# Fitting a nanobody to a DUF2750 protein

A tyrosine, able to offer both an aromatic face and a hydrogen bond, stood beside a tryptophan on a helix of the target, a bacterial DUF2750 domain-containing protein.

Target sequence: MSQSASQAAIFYRDVESSKKVWTIKDSGGFPAPKNRDGIRAMPFWSSKSRAEIIIKTVKAYKGFEPVELDLNTFYNYWLKILKSHKQLVGINWSGKKAVGYDIPPEHIINWIDKIRDTKNI

Starting nanobody (VHH) sequence: DVQLVESGGGLVQAGGSLRLSCAASGFTSSSGFSYWGRQAPGKGREWVSGIFWDDGSTAYASSVKGRFTISRDNAKNTLYLQMNNLKPEDTALYYCARIGYSHTDRYRQYWGQGTQVTVSS

A model of the two together, with the target as the first chain:
Amino acid sequence: MSQSASQAAIFYRDVESSKKVWTIKDSGGFPAPKNRDGIRAMPFWSSKSRAEIIIKTVKAYKGFEPVELDLNTFYNYWLKILKSHKQLVGINWSGKKAVGYDIPPEHIINWIDKIRDTKNI
Amino acid sequence: DVQLVESGGGLVQAGGSLRLSCAASGFTSSSGFSYWGRQAPGKGREWVSGIFWDDGSTAYASSVKGRFTISRDNAKNTLYLQMNNLKPEDTALYYCARIGYSHTDRYRQYWGQGTQVTVSS
Repeated sequence: MSQSASQAAIFYRDVESSKKVWTIKDSGGFPAPKNRDGIRAMPFWSSKSRAEIIIKTVKAYKGFEPVELDLNTFYNYWLKILKSHKQLVGINWSGKKAVGYDIPPEHIINWIDKIRDTKNI
Repeated sequence: DVQLVESGGGLVQAGGSLRLSCAASGFTSSSGFSYWGRQAPGKGREWVSGIFWDDGSTAYASSVKGRFTISRDNAKNTLYLQMNNLKPEDTALYYCARIGYSHTDRYRQYWGQGTQVTVSS
């Protein structure tokens, strides 16, 4: 809980600064595995190195490659798709089991809406 | 088996209009998300507009909002982009893409080959 909460806080801070997120894929596409609650979540990371650590250390993701997304692609494409499919956003999953906070895409959509409104002023 | 084929590109004078089409085959569902992207010479990829097949909700990049209109025809499995008031900076290879959810814990992305749009001043 505390490590997952710390990793989640880092995600928001780093994405606000960089306007970039990373996910991973293989020849079968982008993963959306079920979490402990049986709900699917698609993972995203706030840095390439975080995604690379998962690829390197987690057996289930061996052979995957990192995929960089700008904030517009994350917002207009992935968050909308996950919302439409009632699936979650995994943020900064870490550790040998690649787990962390999984949150509704609506929360991140609302957060991006707020930071965009602030920057327009 | 999945195929996306764009058409409707060409050379047009600034201020003119074009309508792009993206015919899809090999999809068995009217669900999912489709979008248009573009890549101009010497620039990275830019997301342009997207639409959800189930409820028809749309999103647009700020650079095209008010000038471009995305639509779909569920019966023909075809995606459209109406481009009005075209500017030289709209010159790009325009491609359509579609995301479908697979049974193997993956989101799969499919791409067309693209259709060239050239806007002369």

That tyrosine was Tyr77, and the site comprised its helix and nearby loops. All structures and binding effects described here were computed by prediction, and none was measured at the bench. Each trial changed the best design so far, and every change was in the binder, whose recognition loops are called CDR1, CDR2 and CDR3.

## Trial 1: leucine in place of Phe52, glycine in place of Asp105

Phe52 lay in CDR2 and Asp105 in CDR3, their contacts unknown because the starting design could not be placed reliably. Predicted binding became stronger, and both changes were kept. Leu52 rested against target Ser84, while Gly105 formed a backbone-to-backbone hydrogen bond with target Ala32. Glycine's flexibility may have eased this pairing, though either change could have brought the gain.

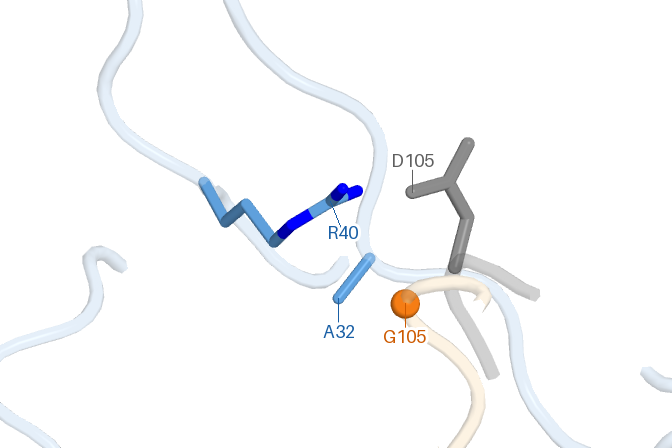
Glycine in place of Asp105 near target Ala32 and Arg40, with the old residue gray, the new orange and the target blue. Throughout, dashed lines are the polar contacts of just the one model drawn; a bond that most other predictions lack is treated as absent in the text.

## Trial 2: arginine in place of Tyr101, phenylalanine in place of Arg106

In CDR3, Tyr101 had touched target His85 and hydrogen-bonded to Arg40 and Gln87. Arg106 had lain along the target's Gly28 to Pro31 loop, forming a salt bridge with Asp26. The pair weakened predicted binding. No dependable pose emerged, so disruption of those polar bonds was only a possible cause.

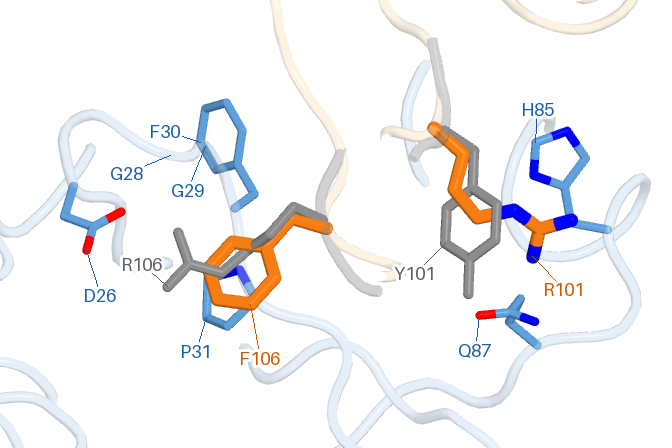
Arginine in place of Tyr101 and phenylalanine in place of Arg106, with target Asp26, Pro31, His85 and Gln87.

## Trial 3: alanine in place of Phe33, asparagine in place of Tyr107

Phe33 of CDR1 had leaned on target Tyr77 and Ile81, and Tyr107 of CDR3 had nestled among target Ala32, Trp78, Ile81, Leu82, His85 and Gln87. Binding was predicted to be weaker. Ala33 made no lasting contact, while Asn107 retained hydrogen bonds to the target's Phe30 backbone and Gln87 but packed only against Trp78. Removing both rings probably left hydrophobic surface uncovered.

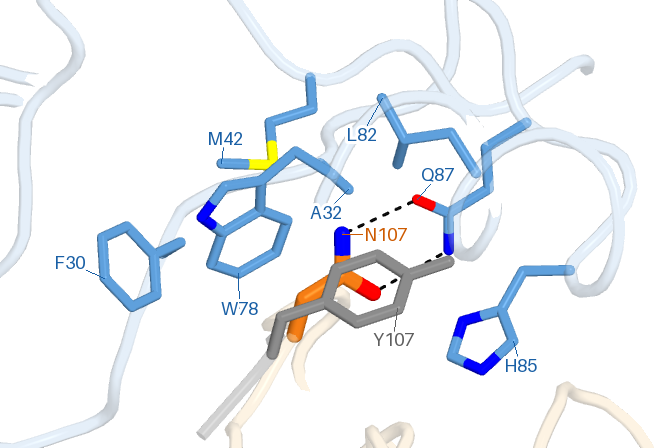
Asparagine in place of Tyr107, with target Phe30, Trp78 and Gln87.

## Trial 4: tyrosine in place of Asp54, asparagine in place of Tyr107

Asp54 of CDR2 had hydrogen-bonded to target Ser84, and Tyr107 had occupied the pocket between the target's helix and loop. Predicted binding was far weaker, and the binder could not be positioned with confidence. Losing the ring at 107 was again a plausible cause, although Tyr54 may have contributed.

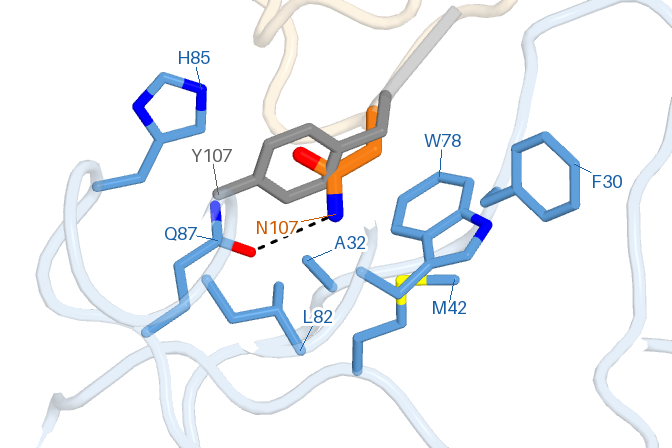
Asparagine in place of Tyr107, with target Ala32, Trp78, Leu82 and His85.

## Trial 5: tyrosine in place of Phe33, glutamate in place of Gln109

Phe33 had contacted target Tyr77 and Ile81, while Gln109 of CDR3 had touched target Phe30. These changes strengthened predicted binding and were carried forward. Both preserved the old packing and added hydrogen bonds, Tyr33 to the target's Asn76 backbone and Glu109 to its Tyr77. Similar shapes with new polar partners apparently outweighed a lost contact between binder Trp47 and target Tyr77.

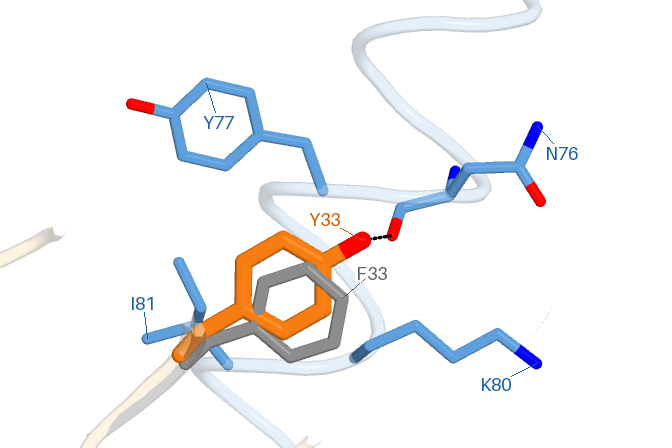
Tyrosine in place of Phe33, with target Asn76, Tyr77, Lys80 and Ile81.

## Trial 6: proline in place of Gly105, phenylalanine in place of Tyr107

Gly105 had paired with the backbone of target Ala32, and Tyr107 had hydrogen-bonded to target His85 and Gln87. The result was much weaker predicted binding, with no trustworthy pose. Proline has no backbone NH and phenylalanine no hydroxyl, so both sets of bonds may have suffered.

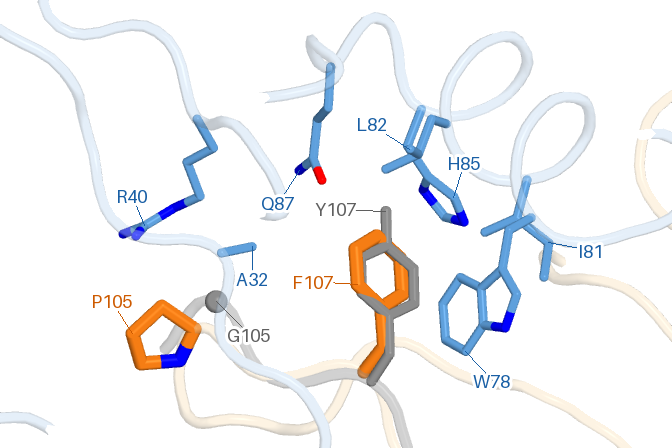
Proline in place of Gly105 and phenylalanine in place of Tyr107, with target Ala32, His85 and Gln87.

## Trial 7: serine in place of Ile99, tyrosine in place of Arg108

Within CDR3, Ile99 had met target Tyr77, Trp78 and Ile81, and Arg108 had touched target Gly28. Predicted binding weakened sharply. Ser99 reached only Ile81, whereas Tyr108 gained a hydrogen bond to the target's Gly28 backbone. Poorer packing on the helix perhaps cost more than the loop contacts returned.

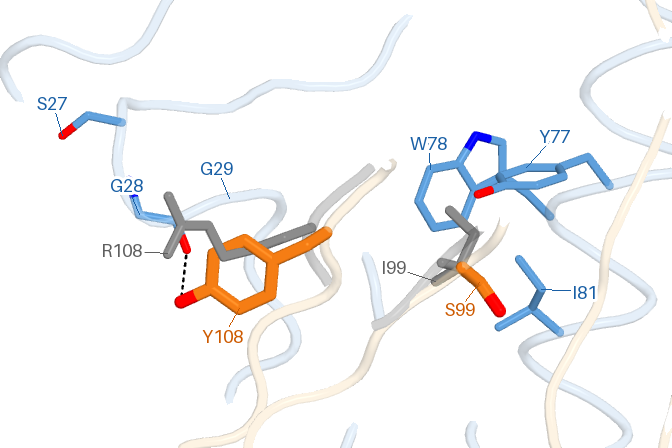
Serine in place of Ile99 and tyrosine in place of Arg108, with target Gly28, Tyr77, Trp78 and Ile81.

## Trial 8: leucine in place of Tyr33, phenylalanine in place of Tyr107

Both tyrosines had combined packing with hydrogen bonds, Tyr33 to target Asn76 and Tyr107 to target His85 and Gln87. This variant had weaker predicted binding. Phe107 still occupied the pocket, but Leu33 touched only target Tyr77. Those hydrogen bonds vanished, as did the one from Gly105 to target Ala32, suggesting that hydrophobic contact alone was a poor substitute.

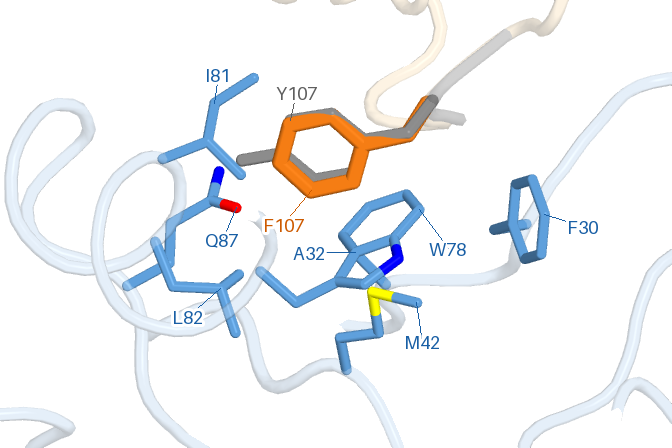
Phenylalanine in place of Tyr107, with target Phe30, Met42, Trp78 and Leu82.

## Trial 9: alanine in place of Tyr101, tyrosine in place of Thr104

Tyr101 had engaged target His85 and Gln87, while Thr104, also in CDR3, had only grazed target Arg40. Predicted binding stayed about the same, and neither change was kept. Ala101 merely brushed His85, and Tyr104 found no steady partner. The hydrogen bond from Tyr101 to Gln87 therefore seemed dispensable.

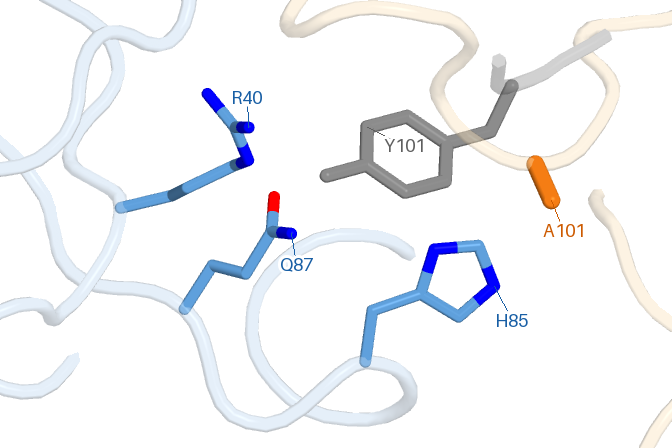
Alanine in place of Tyr101, with target Arg40, His85 and Gln87.

## Trial 10: leucine in place of Tyr35, phenylalanine in place of Tyr101

Tyr35 of CDR1 had rested on target Tyr77, and Tyr101 on target His85 and Gln87. Stronger predicted binding made this the best design so far. Leu35 maintained the Tyr77 contact, Phe101 settled against target Arg40, and binder Arg106 gained packing on target Gly29 and Phe30. CDR3 may have seated better, but neither change was tested alone.

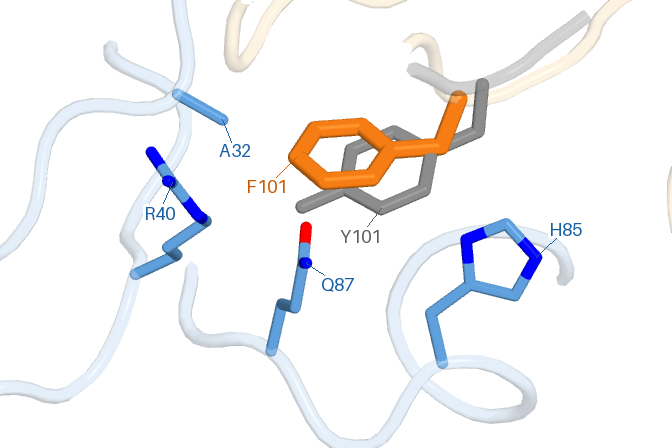
Phenylalanine in place of Tyr101, with target Ala32, Arg40, His85 and Gln87.

## Trial 11: threonine in place of Ile99, tyrosine in place of Arg106

Ile99 had packed against the target helix, while Arg106 had bonded to target Asp26 and the Gly29 backbone. Predicted binding came out weaker. Both replacements preserved the packing, and Thr99 added a hydrogen bond to target Tyr77. Tyr106 lacked arginine's salt bridge and hydrogen bond, a loss that may have gone uncompensated in this design.

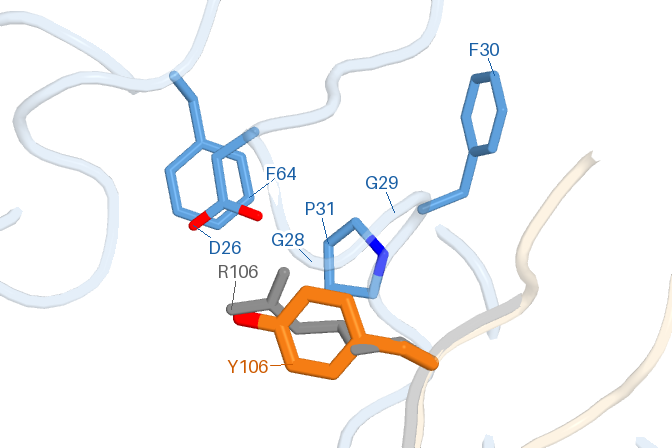
Tyrosine in place of Arg106, with target Asp26, Gly29, Pro31 and Phe64.

## Trial 12: methionine in place of Leu35, isoleucine in place of Gly105, valine in place of Glu109

Leu35 had touched target Tyr77, Glu109 had hydrogen-bonded to it, and Gly105 had paired with target Ala32. Together the changes made predicted binding weaker. Each new residue found target surface: Met35 on Tyr77, Ile105 on Arg40, and Val109 on Phe30 and Trp78. Both hydrogen bonds disappeared, however, which probably mattered more.

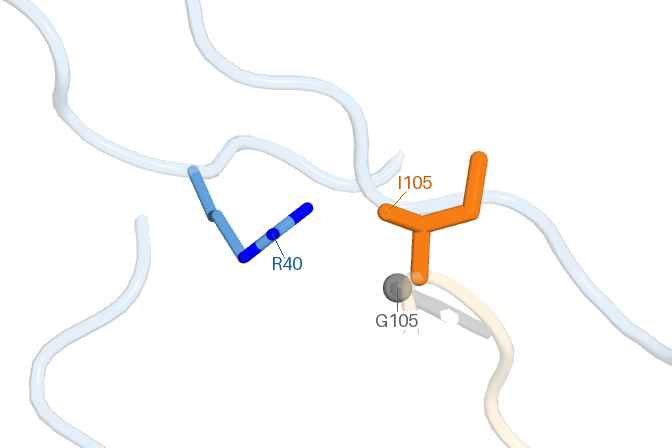
Isoleucine in place of Gly105, with target Arg40.

## Trial 13: threonine in place of Ile99, aspartate in place of Gly105

Ile99 had sat against target Tyr77, Trp78 and Ile81, and Gly105 had bonded to target Ala32. Weaker predicted binding followed. Yet those contacts survived, Thr99 hydrogen-bonded to Tyr77, and Asp105 formed a salt bridge with target Arg40. Apart from a lost bond between binder Asp54 and target Ser84, the contacts offered no explanation.

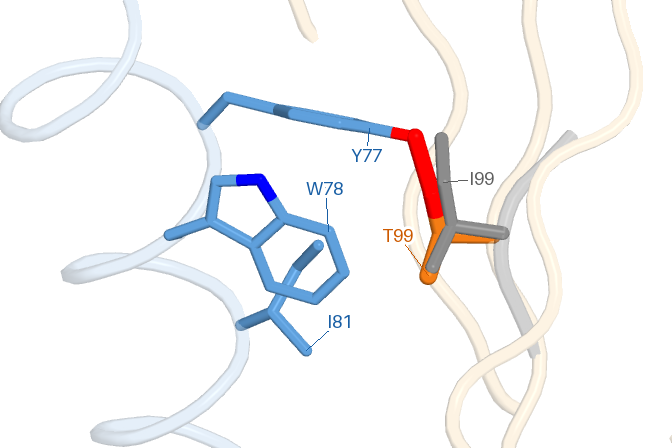
Threonine in place of Ile99, with target Tyr77, Trp78 and Ile81.

## Trial 14: asparagine in place of Tyr33, tyrosine in place of Ile99

Both old residues had contacted target Tyr77 and Ile81, with Ile99 also reaching Trp78. The prediction was for weaker binding. Both replacements still touched Ile81, and Asn33 hydrogen-bonded to target Ser84, but neither met the helix's aromatic pair. A ring at 99 apparently could not stand in for one at 33.

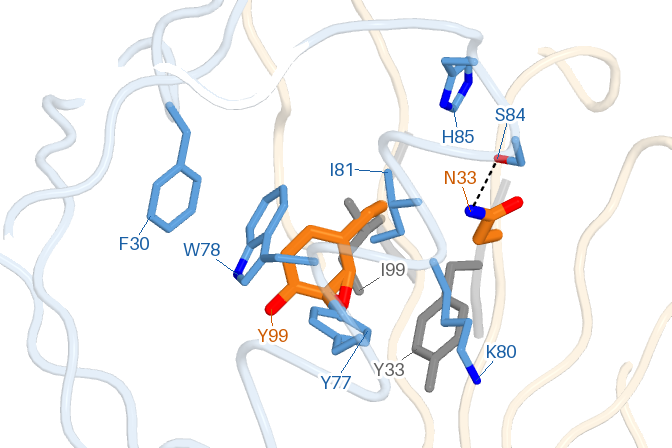
Asparagine in place of Tyr33 and tyrosine in place of Ile99, with target Tyr77, Trp78, Ile81 and Ser84.

## Trial 15: leucine in place of Gly32, alanine in place of Ser34, tyrosine in place of Arg106

Gly32 and Ser34 of CDR1 had lacked steady target contacts, whereas Arg106 had engaged target Asp26 and the adjoining loop. Predicted binding became far stronger, and all three changes were kept. Leu32 reached target His85, as did Phe101, while Tyr107 gained target Met42 and lost its hydrogen bond to Gln87. Ala34 had no stable partner, and Tyr106 preserved the loop packing. Since Tyr106 had also appeared in trial 11, the CDR1 changes seemed the likelier source of the gain.

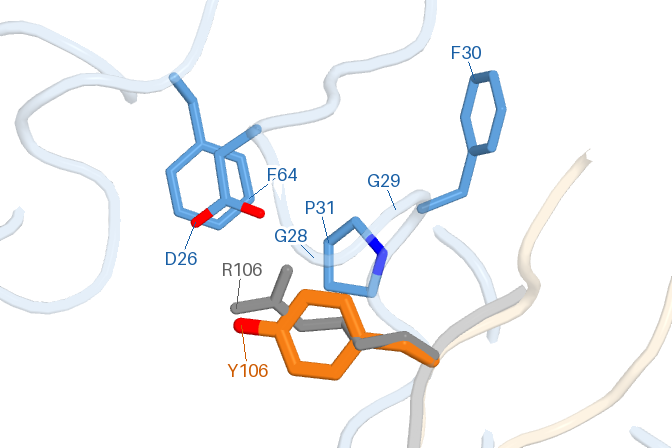
Tyrosine in place of Arg106, with target Asp26, Gly28, Phe30 and Phe64.

## Trial 16: aspartate in place of Tyr33, leucine in place of Ile99

Tyr33 and Ile99 had shared target Tyr77 and Ile81, with Tyr33 also bonding to the Asn76 backbone. This pair greatly weakened predicted binding. Leu99 still packed against the helix, but Asp33 instead hydrogen-bonded to target His85, which lost contact with binder Leu32 and Phe101. Trading a ring for a charge probably disturbed this hydrophobic cluster.

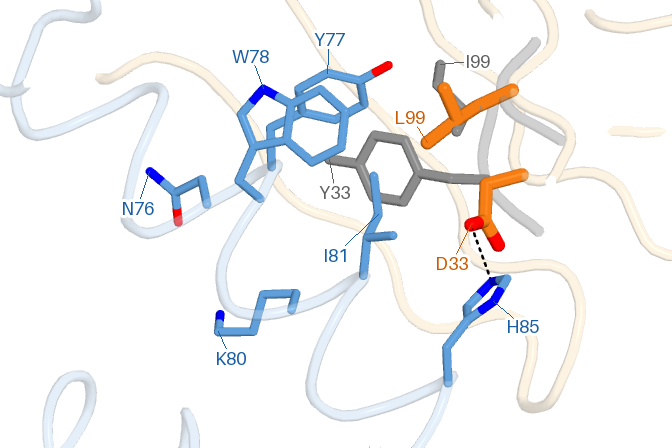
Aspartate in place of Tyr33 and leucine in place of Ile99, with target Asn76, Tyr77, Ile81 and His85.

## Trial 17: threonine in place of Ile99, valine in place of Gly100

Ile99 had touched target Tyr77 and Ile81, while its CDR3 neighbor Gly100 had made no lasting contact. Predicted binding grew stronger, and both changes stayed. Thr99 hydrogen-bonded to Tyr77 and packed against Trp78 and Ile81. Binder Leu32 also reached Ile81, and Asp54 regained target Ser84. Val100 found no steady target partner, but it may have stiffened the loop. Given trials 11 and 13, threonine's value seemed to depend on its companions.

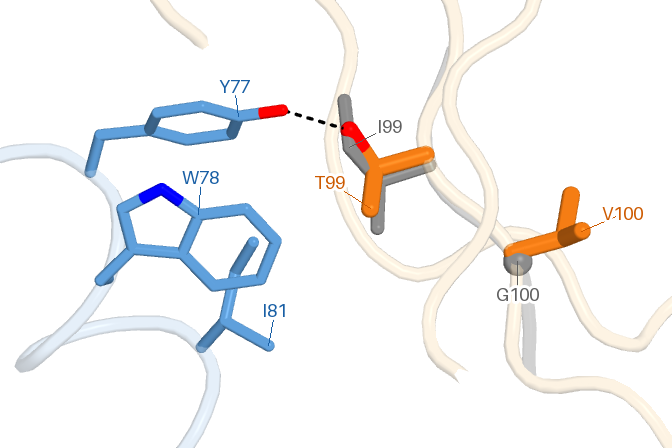
Threonine in place of Ile99 and valine in place of Gly100, with target Tyr77, Trp78 and Ile81.

## What the target wanted from a binder

Trial 17 gave the best design overall, with far stronger predicted binding than the start.

Final sequence: DVQLVESGGGLVQAGGSLRLSCAASGFTSSSLYALWGRQAPGKGREWVSGILWDDGSTAYASSVKGRFTISRDNAKNTLYLQMNNLKPEDTALYYCARTVFSHTGYYREYWGQGTQVTVSS

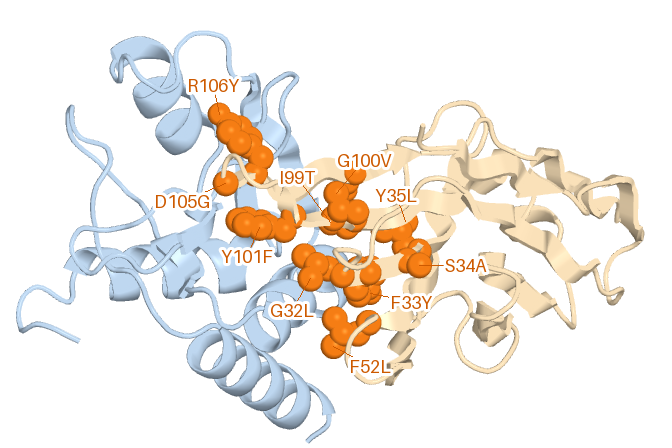
The final complex, with the target pale blue, the binder pale orange and side chains that differ from the start as orange spheres.

The predictions favored a binder that held helix and loop together. Binder Tyr107 bridged them, pairing with the target's Phe30 backbone, filling the pocket by Trp78 and hydrogen-bonding to His85. Along the target's loops, the preferred binder residues were glycine at 105, phenylalanine at 101 and a large side chain with a polar tip, tyrosine or arginine, at 106.

Against the helix, the predictions favored tyrosine at binder position 33, leucines at 32, 35 and 52, and a compact branched residue, isoleucine or threonine, at 99. Asp54 and Glu109 supplied hydrogen bonds to target Ser84 and Tyr77.

The changes to avoid were those that accompanied weaker predicted binding: removing the ring or hydroxyl at 33 or 107, replacing Gly105, or giving up hydrogen bonds at 105 and 109 for hydrophobic bulk. Because changes always came in groups, each preference remained an inference.